# Tuning a nanobody against a RimM-domain protein

The nanobody covered a mixed surface on its target, a RimM N-terminal domain-containing protein from a Gemmatimonadota bacterium. The site included a loop that ran from acidic into nonpolar residues, a short helix bearing alanines and a tryptophan, and parts of neighbouring strands.

Target sequence: MAREGRDADRYGALAPQEGRRTRQINASARDARRVVGRLRKPHGQHGEVAVFPLVEKPGTVFVPKARLYVLDEDRKVVAGPLVIARRRSYHREWLLGFEGVTSREAVEAWRDQLVAVDE

Starting nanobody: QVQLVESGGALVQPGGSLRLSCAASGFTVIDYRMSWYRQAPGKEREWVAAISRRSGTTSYEDSVKGRFTISRDDARNTVYLQMNSLKPEDTAVYYCARPKGNVVPPALYWGQGTQVTVSS

Co-folded model of the target and the binder:
């Protein structure tokens, strides 16, 4: 994975295209994160945010207690873990609320950034 | 000491253009994701555009895509927002922002804002 060029649209072509030679093992594997969504706009006044999924089965990823990490446009972690406290499907997006994140203004700072999970 | 000073706001007619500037001091803009936000009267502040640290990848809120362009001048340590095809709903105070750090929940440094008014 690399980004670039990436700003893919709402979906980005972020599939693990990568047949990496090996999954890095040991220390490097701890940093092998898979992009799973893009933070879009806030929803409501209590810190929920619409997340556009970038995986085929988002209901298996966006589950309570899952830990997401915010990536910058260069794929570097800039915040996290965000721990999912609430989730629900909404049209083609998911509305996620995170532990400790309770206001609309807080989530605006992450608009349009990617979120990833540890592999 | 982090400071952000916005300028360039004005009264313009619909269809007009403006360029806003955000002069930064106390840090180097290329090292941070820099953003523009706006706040219309009676509404919450909303994100408008961002430019990534280092690589300069840009992103935009949907209602401004194709009309607004964020950029920066690293030598002048300044971030810009070029606004074209302005509409009355773009009327707001525009703020430049920098992250305070990589924290949850997020926190930002803000400038004082510059008023943009789009009216016939």
């Amino acid at each position: 994975m690399a980004r670039e060029g990436r700003d893919a649209d709402r979906y980005g072509a972020l599939a693990p295209q990568e047949g990496r030679r090996t999954r890095q093992i040991n220390a490097s594997a701890r940093d092998a994160r898979r992009v799973v969504g893009r933070l879009r706009k806030p929803h409501g006044q209590h810190g929920e945010v619409a997340v556009f999924p970038l995986v085929e089965k988002p209901g298996t990823v966006f589950v309570p207690k899952a830990r997401l990490y915010v990536l910058d446009e260069d794929r570097k972690v800039v915040a996290g873990p965000l721990v999912i406290a609430r989730r629900r499907s909404y049209h083609r997006e998911w509305l996620l609320g995170f532990e400790g994140v309770t206001s609309r203004e807080a989530v605006e700072a992450w608009r349009d950034q990617l979120v990833a999970v540890d592999e | 000491q982090v400071q952000l000073v916005e300028s360039g706001g004005a009264l313009v007619q619909p269809g007009g253009s403006l360029r806003l500037s955000c002069a930064a001091s106390g840090f180097t803009v290329i090292d941070y994701r820099m953003s523009w936000y706006r706040q219309a009267p009676g509404k919450e502040r909303e994100w408008v555009a961002a430019i990534s640290r280092r690589s300069g990848t840009t992103s935009y809120e949907d209602s401004v895509k194709g009309r607004f362009t964020i950029s920066r001048d690293d030598a002048r340590n300044t971030v810009y927002l070029q606004m074209n095809s302005l509409k009355p709903e773009d009327t707001a105070v525009y703020y430049c922002a920098r992250p305070k750090g990589n924290v949850v929940p997020p926190a930002l440094y803000w400038g004082q804002g510059t008023q943009v008014t789009v009216s016939s």

Structures and outcomes alike were computed, and none was measured in an assay. Each mutant was made from and compared with the parent, the best design up to that point. Changed positions always belong to the nanobody, and numbering is sequential along each chain rather than by an antibody scheme.

## 1. Positions 59, 102 and 106

The first mutant combined S to G at position 59, N to S at position 102 and P to Q at position 106. In CDR2, S59 had rested on target D112. In CDR3, N102 had touched target V78, and P106 had lain against target A106, A109 and W110.

It ranked far lower and was dropped. No reliable pose emerged, so no change could be singled out, although glutamine seemed a poor match for that nonpolar helix face.

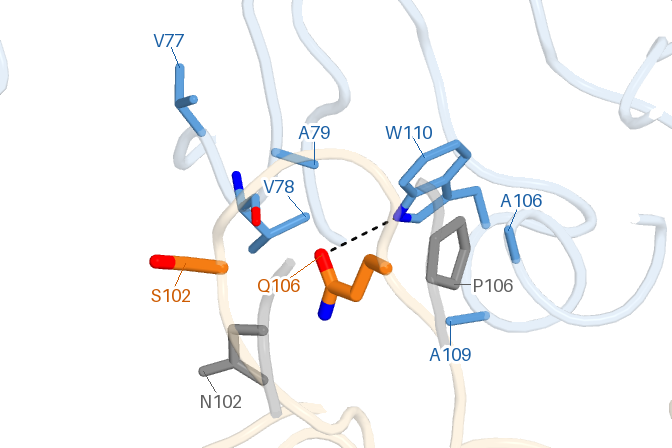
P to Q at position 106 and N to S at position 102 near target V78, A109 and W110, with old side chains gray, new ones orange and target residues blue. Each close-up shows one of several predicted models, with close polar atoms joined by dashes; the text goes by what most predictions agree on, which may be fewer bonds.

## 2. Position 55

The change was S to R at position 55, a CDR2 site without lasting target contact.

Predicted affinity was about the same, and the parent stayed. R55 lay against target E73 and formed a salt bridge with target D74. Contacts shifted elsewhere, including a loss of packing on target W110, D112 and Q113, which may have offset the new charge pair.

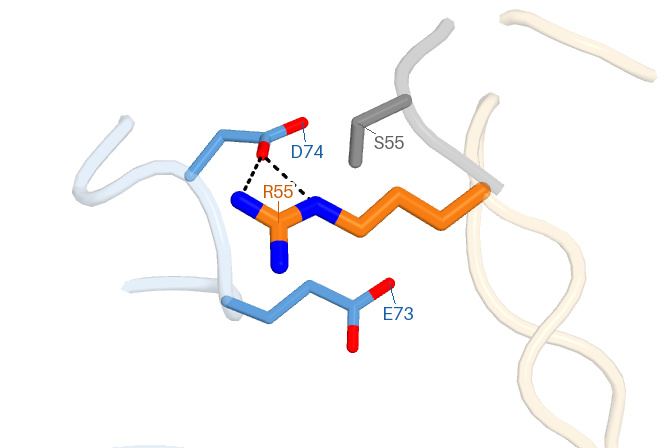
S to R at position 55, with target E73 and D74.

## 3. Positions 55 and 105

S to R at position 55 returned, alongside P to S at position 105. S55 had no stable partner, while P105 in CDR3 had touched target V101.

By the model, this mutant was far less likely to bind, and its placement was uncertain. Since the arginine alone had been neutral, suspicion fell on the loss of proline, whose ring may have shaped CDR3.

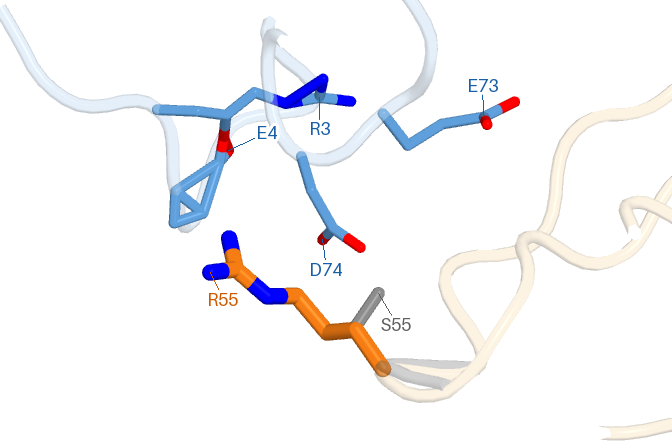
S to R at position 55, laid onto the parent's pose beside target E73 and D74.

## 4. Positions 33, 52 and 53

This mutant carried R to H at position 33, S to Y at position 52 and R to H at position 53. R33 in CDR1 had hydrogen-bonded to the target backbone at A109 and R111 and leaned on Q113. In CDR2, S52 had grazed target E73, and R53 had formed a salt bridge with target D72.

The changes were expected to reduce affinity sharply, and gave no dependable pose. Histidine is shorter than arginine and mostly uncharged, so it plausibly replaced neither interaction, though the bulky tyrosine may also have interfered.

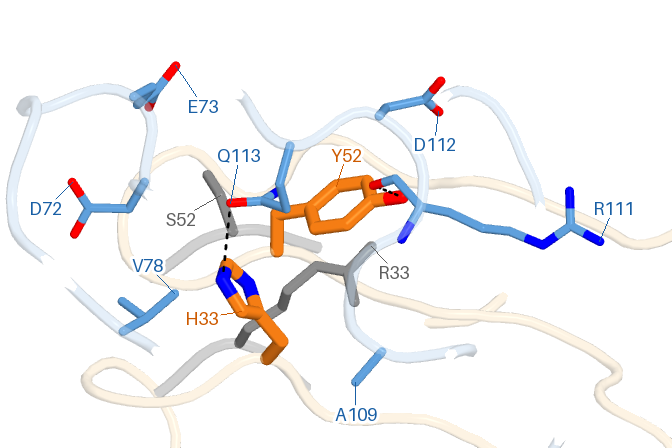
R to H at position 33 and S to Y at position 52, with target E73, A109 and R111.

## 5. Position 104

V to W at position 104 replaced a CDR3 valine nestled against target G80, L82 and W110.

The modelled interface deteriorated greatly. Tryptophan touched target L82 and V101, but the nanobody shifted and lost packing on target V78 and D112. The ring was probably too large for valine's niche.

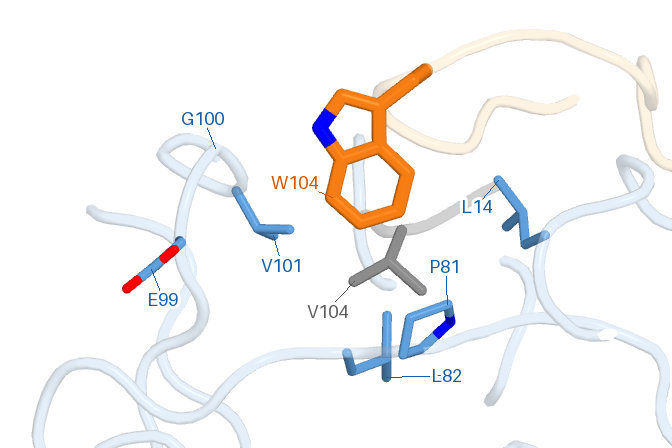
V to W at position 104 near target L82 and V101, with the parent laid onto the new pose.

## 6. Positions 55 and 102

Here S to R at position 55 accompanied N to V at position 102. Of the old residues, only N102 had a steady partner, target V78.

The mutant ranked higher and became the parent. R55 formed salt bridges with target E73 and D74, while V102 kept the V78 contact and added a backbone-to-backbone hydrogen bond with target G80. Valine favors an extended backbone, which may have encouraged that pairing. Because R55 alone had made no difference, valine probably mattered, by itself or together with it.

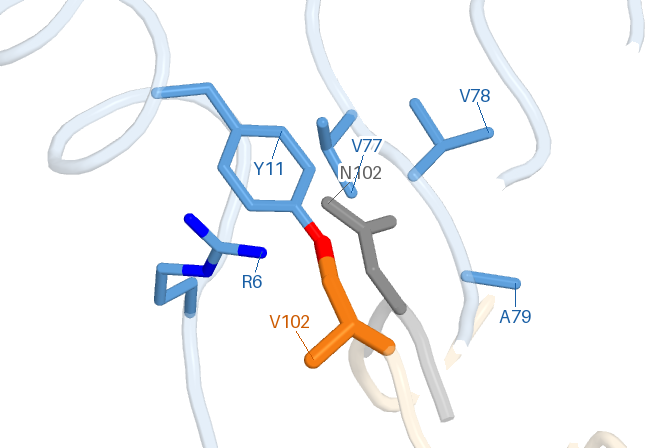
N to V at position 102 near target V78 and A79, with the previous parent laid onto the new pose.

## 7. Positions 52, 101 and 105

The changes were S to R at position 52, G to W at position 101 and P to V at position 105. S52 had hydrogen-bonded to target E73, G101 had brushed target V78, and P105 had met target V101.

Predicted binding was far weaker, and the model could not settle on a pose. Crowding where small residues had been, or a reshaped CDR3, could have been responsible.

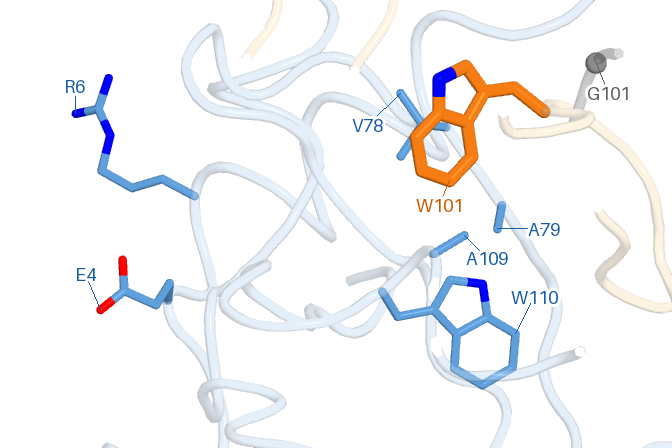
G to W at position 101, with target V78, A79 and W110.

## 8. Positions 33 and 100

R to K at position 33 was paired with K to F at position 100. R33 had held the target backbone at A109 and R111 and touched Q113, whereas K100 in CDR3 had no persistent contact.

This mutant ranked lower. In a shifted pose, K33 kept the backbone bonds but lost target Q113, and F100 reached target A2. Lysine may have been an incomplete substitute for arginine's broad, flat tip, but the phenylalanine could also have contributed.

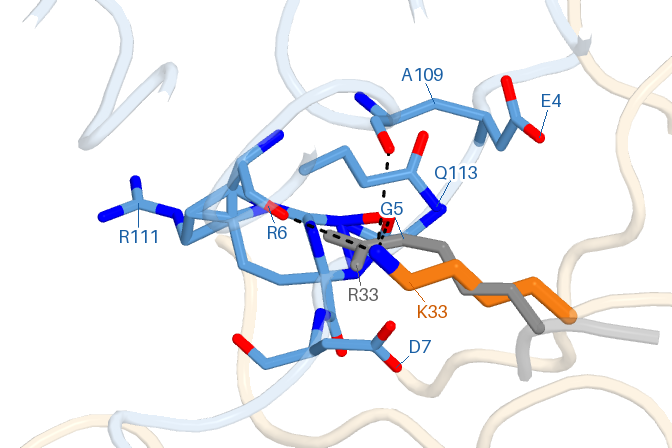
R to K at position 33, with target A109, R111 and Q113.

## 9. Positions 34, 54 and 102

This mutant brought together M to V at position 34, R to K at position 54 and V to I at position 102. M34 had no steady partner, R54 had skimmed target D74, and V102 had engaged target V78 and G80.

The modelled interface improved, and all three changes passed into the new parent. I102 kept valine's contacts and also reached target A79, while V104 regained its contact with target W110. V34 and K54 added no contacts, making isoleucine's extra carbon a plausible explanation, though it was not tested alone.

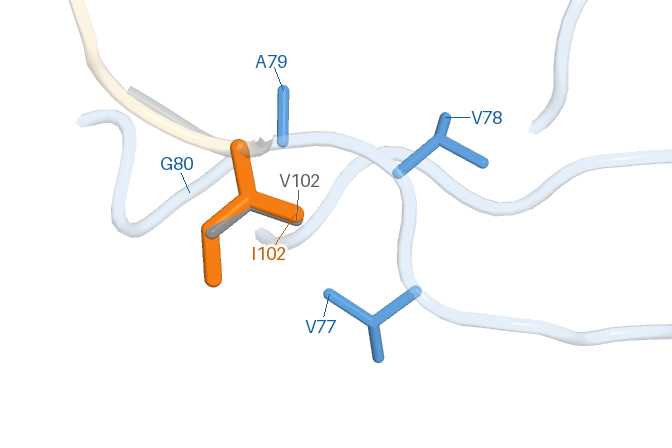
V to I at position 102 near target V78, A79 and G80, with the previous parent laid onto the new pose.

## 10. Position 106

P to G at position 106 removed the ring that had sat on target A106, A109 and W110.

The mutant was predicted to bind much more weakly. Glycine made backbone hydrogen bonds with target A106 and A109, but the pose moved, R33 lost its bond to target R111, and V104 left target G80 and W110. The new bonds apparently could not replace proline's packing and rigidity.

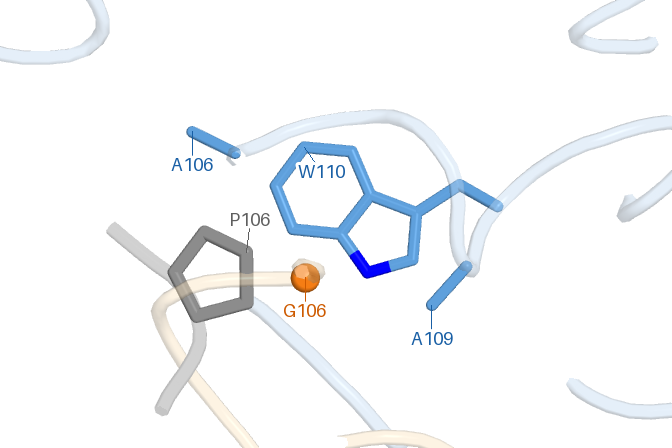
P to G at position 106, with target A106, A109 and W110.

## 11. Positions 33 and 57

R to Q at position 33 came with T to N at position 57. R33 had bonded to the target backbone at A109 and R111, and T57 in CDR2 to target E73.

The pair ranked far lower. N57 preserved its hydrogen bond, but Q33 held only target A109, and in the altered pose I102 lost its bond to target G80. The missing arginine was the likelier cause.

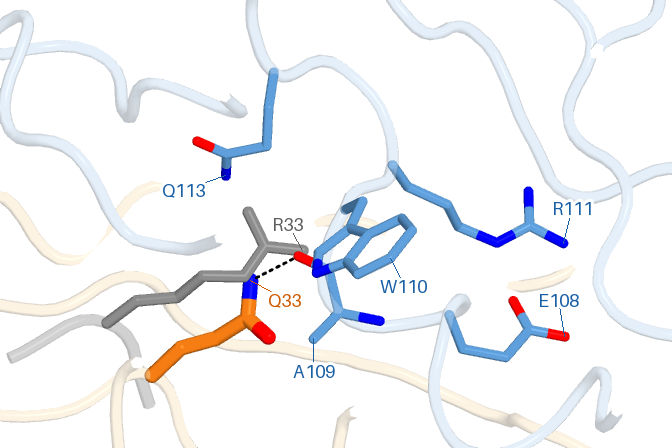
R to Q at position 33, with target A109, R111 and Q113.

## 12. Positions 53 and 105

Next came R to N at position 53 and P to N at position 105. R53 had formed salt bridges with target D72 and D74 while lying against the like-charged target K76. P105 had only lightly touched target G100 and V101.

A large reduction in affinity was predicted. N53 hydrogen-bonded to target D72 and N105 rested on target G100, but the nanobody moved and CDR3 lost its hold on target G80. Lost charge pairing and a looser loop may both have counted.

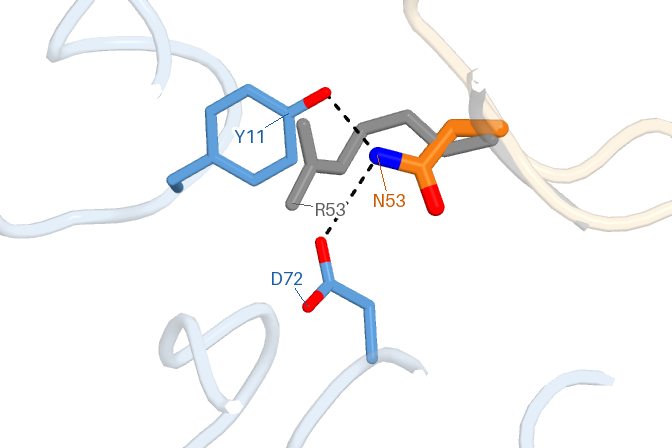
R to N at position 53 near target Y11 and D72, with the parent laid onto the new pose.

## 13. Position 103

V to N at position 103 altered a CDR3 residue that had made no consistent target contact.

The change was expected to enhance affinity, and this mutant became the parent. N103 only grazed target A79 and W110, so the contacts did not explain the gain. An effect on loop shape was one possibility.

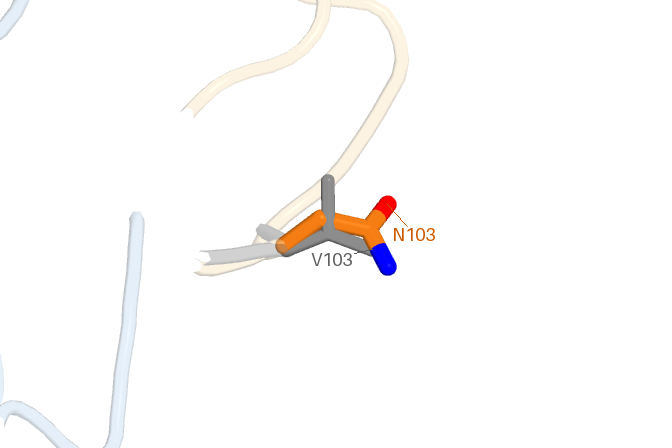
V to N at position 103, with no target residue close enough to be drawn.

## 14. Positions 55 and 104

The changes were R to Y at position 55 and V to Y at position 104. R55 had touched target E73 and paired with D74, while V104 had fitted against target A79, G80, L82 and W110.

The modelled interface deteriorated severely. Y55 touched target D74 without a salt bridge. Y104 kept target L82 but turned toward target V101 and E99, bonding to the latter's backbone. As with tryptophan, the ring seemed too big for the niche, though the lost charge may have added to the cost.

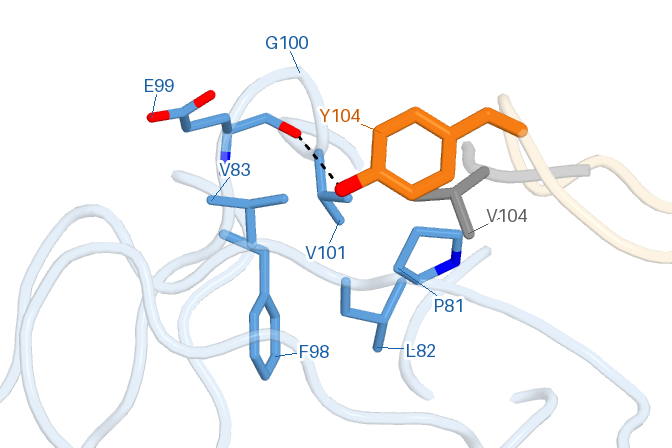
V to Y at position 104, with target L82, E99 and V101.

## 15. Positions 33 and 53

R to W at position 33 and R to D at position 53 replaced the arginines that had held, respectively, the target backbone at A109 and R111 and the target's D72 and D74.

Binding became far less likely, by the model, and no trustworthy pose was found. The acidic patch would probably repel aspartate, and tryptophan was unlikely to reproduce arginine's hydrogen bonds.

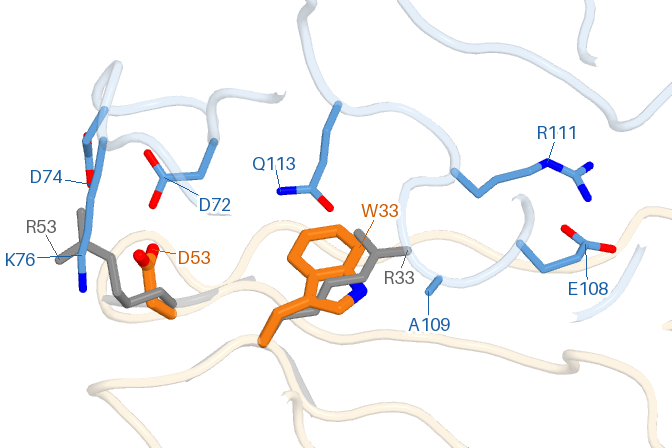
R to W at position 33 and R to D at position 53, laid onto the parent's pose near target D72, D74, A109 and R111.

## 16. Position 106

P to L at position 106 put a larger nonpolar side chain where proline had met target A106, A109 and W110.

It ranked far below the parent. Leucine gained target V101 and V107 but gave up A109, and the nanobody's V104 lost target A79 and G80. Nonpolar character alone seemed insufficient, perhaps because proline also positioned the surrounding loop.

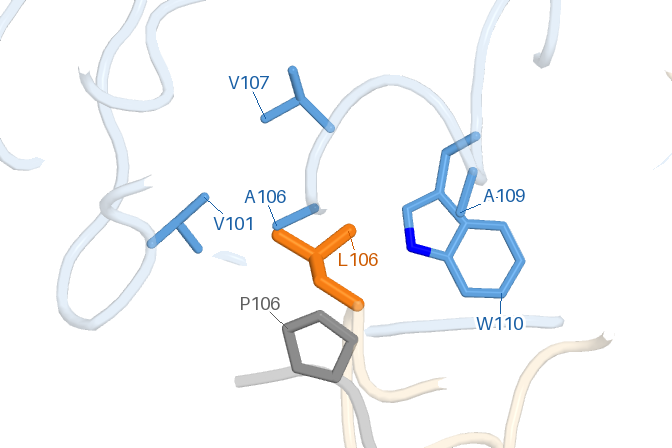
P to L at position 106, with target V101, A106, V107 and W110.

## 17. Positions 59 and 102

S to E at position 59 was combined with I to W at position 102. S59 had touched target D112, and I102 had lain along target V78 and A79 while bonding to G80.

Predicted affinity fell steeply, and the pose was unresolved. Glutamate may have been repelled by target D112, or tryptophan may have disrupted the backbone pairing.

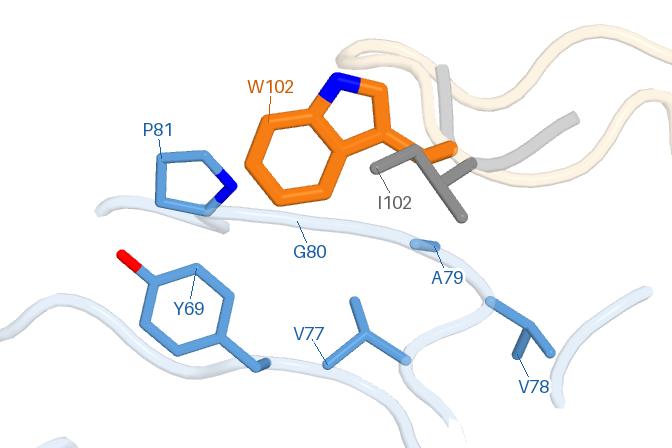
I to W at position 102, with target V78, A79 and G80.

## 18. Positions 104 and 106

This mutant had V to T at position 104 and P to W at position 106. V104 had contacted target A79, G80 and L82, P106 had contacted target A106 and A109, and both had touched target W110.

It was predicted to bind more weakly. In a shifted pose, W106 spread across target L82, F98, V101, A106, V107 and W110, while T104 had no stable contact and framework D62 lost its salt bridge to target K41. The broad aromatic packing may have compensated only in part.

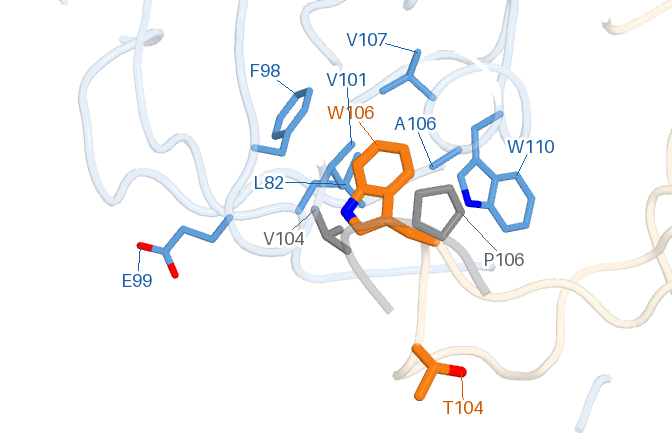
P to W at position 106 and V to T at position 104 near target L82, F98 and W110, with the parent laid onto the new pose.

## 19. Position 57

T to H at position 57 replaced a threonine that had hydrogen-bonded to target E73.

The mutant ranked lower and was not kept. Histidine rested against target E73 without that bond, suggesting that the small hydroxyl group suited this acidic partner better.

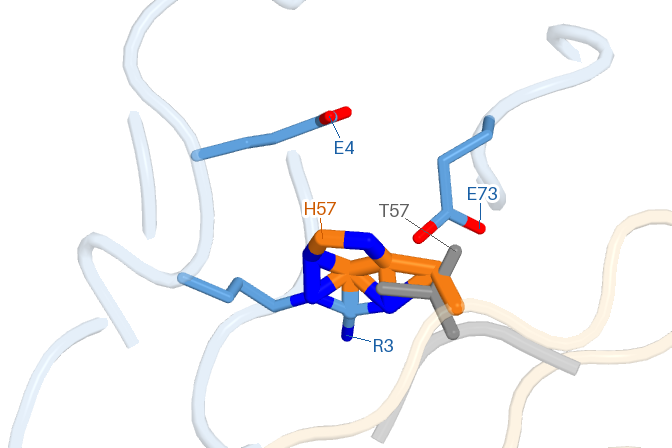
T to H at position 57, with target R3, E4 and E73.

## What the predictions favor

The best design was mutant 13, which ranked far above the start. Overall it carried M to V at position 34, R to K at position 54, S to R at position 55, N to I at position 102 and V to N at position 103.

Final nanobody: QVQLVESGGALVQPGGSLRLSCAASGFTVIDYRVSWYRQAPGKEREWVAAISRKRGTTSYEDSVKGRFTISRDDARNTVYLQMNSLKPEDTAVYYCARPKGINVPPALYWGQGTQVTVSS

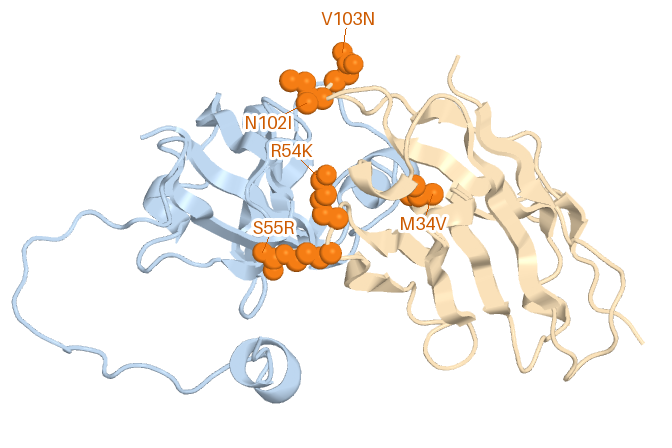
The final complex, with the target pale blue, the nanobody pale orange and side chains that differ from the start as orange spheres.

Against the target's acidic D72 to D74 stretch, the confidently modelled final interface placed arginines at positions 53 and 55 and small hydrogen-bonding residues at 52 and 57. R33 held the target backbone at A109 and R111. The framework also contributed, with R45 paired to target E105, D62 paired to target K41, and W47 against target E108 and R111.

On the nonpolar surface, the predictions favored modest, closely fitting side chains: a branched isoleucine at position 102 with its backbone bonded to target G80, a compact valine at 104 and proline at 106. Asparagine was preferred to valine at 103 for unclear reasons.

The clearest changes to avoid, each tested alone, were tryptophan at 104, glycine or leucine at 106 and, less severely, histidine at 57. Every mutant that replaced R33, R53 or P105 also ranked lower, though each carried other changes too. The predictions thus favor a binder that keeps its arginines facing the acidic patch and exposed backbone, and sets a stiff, compact CDR3 against the target's L82 and W110.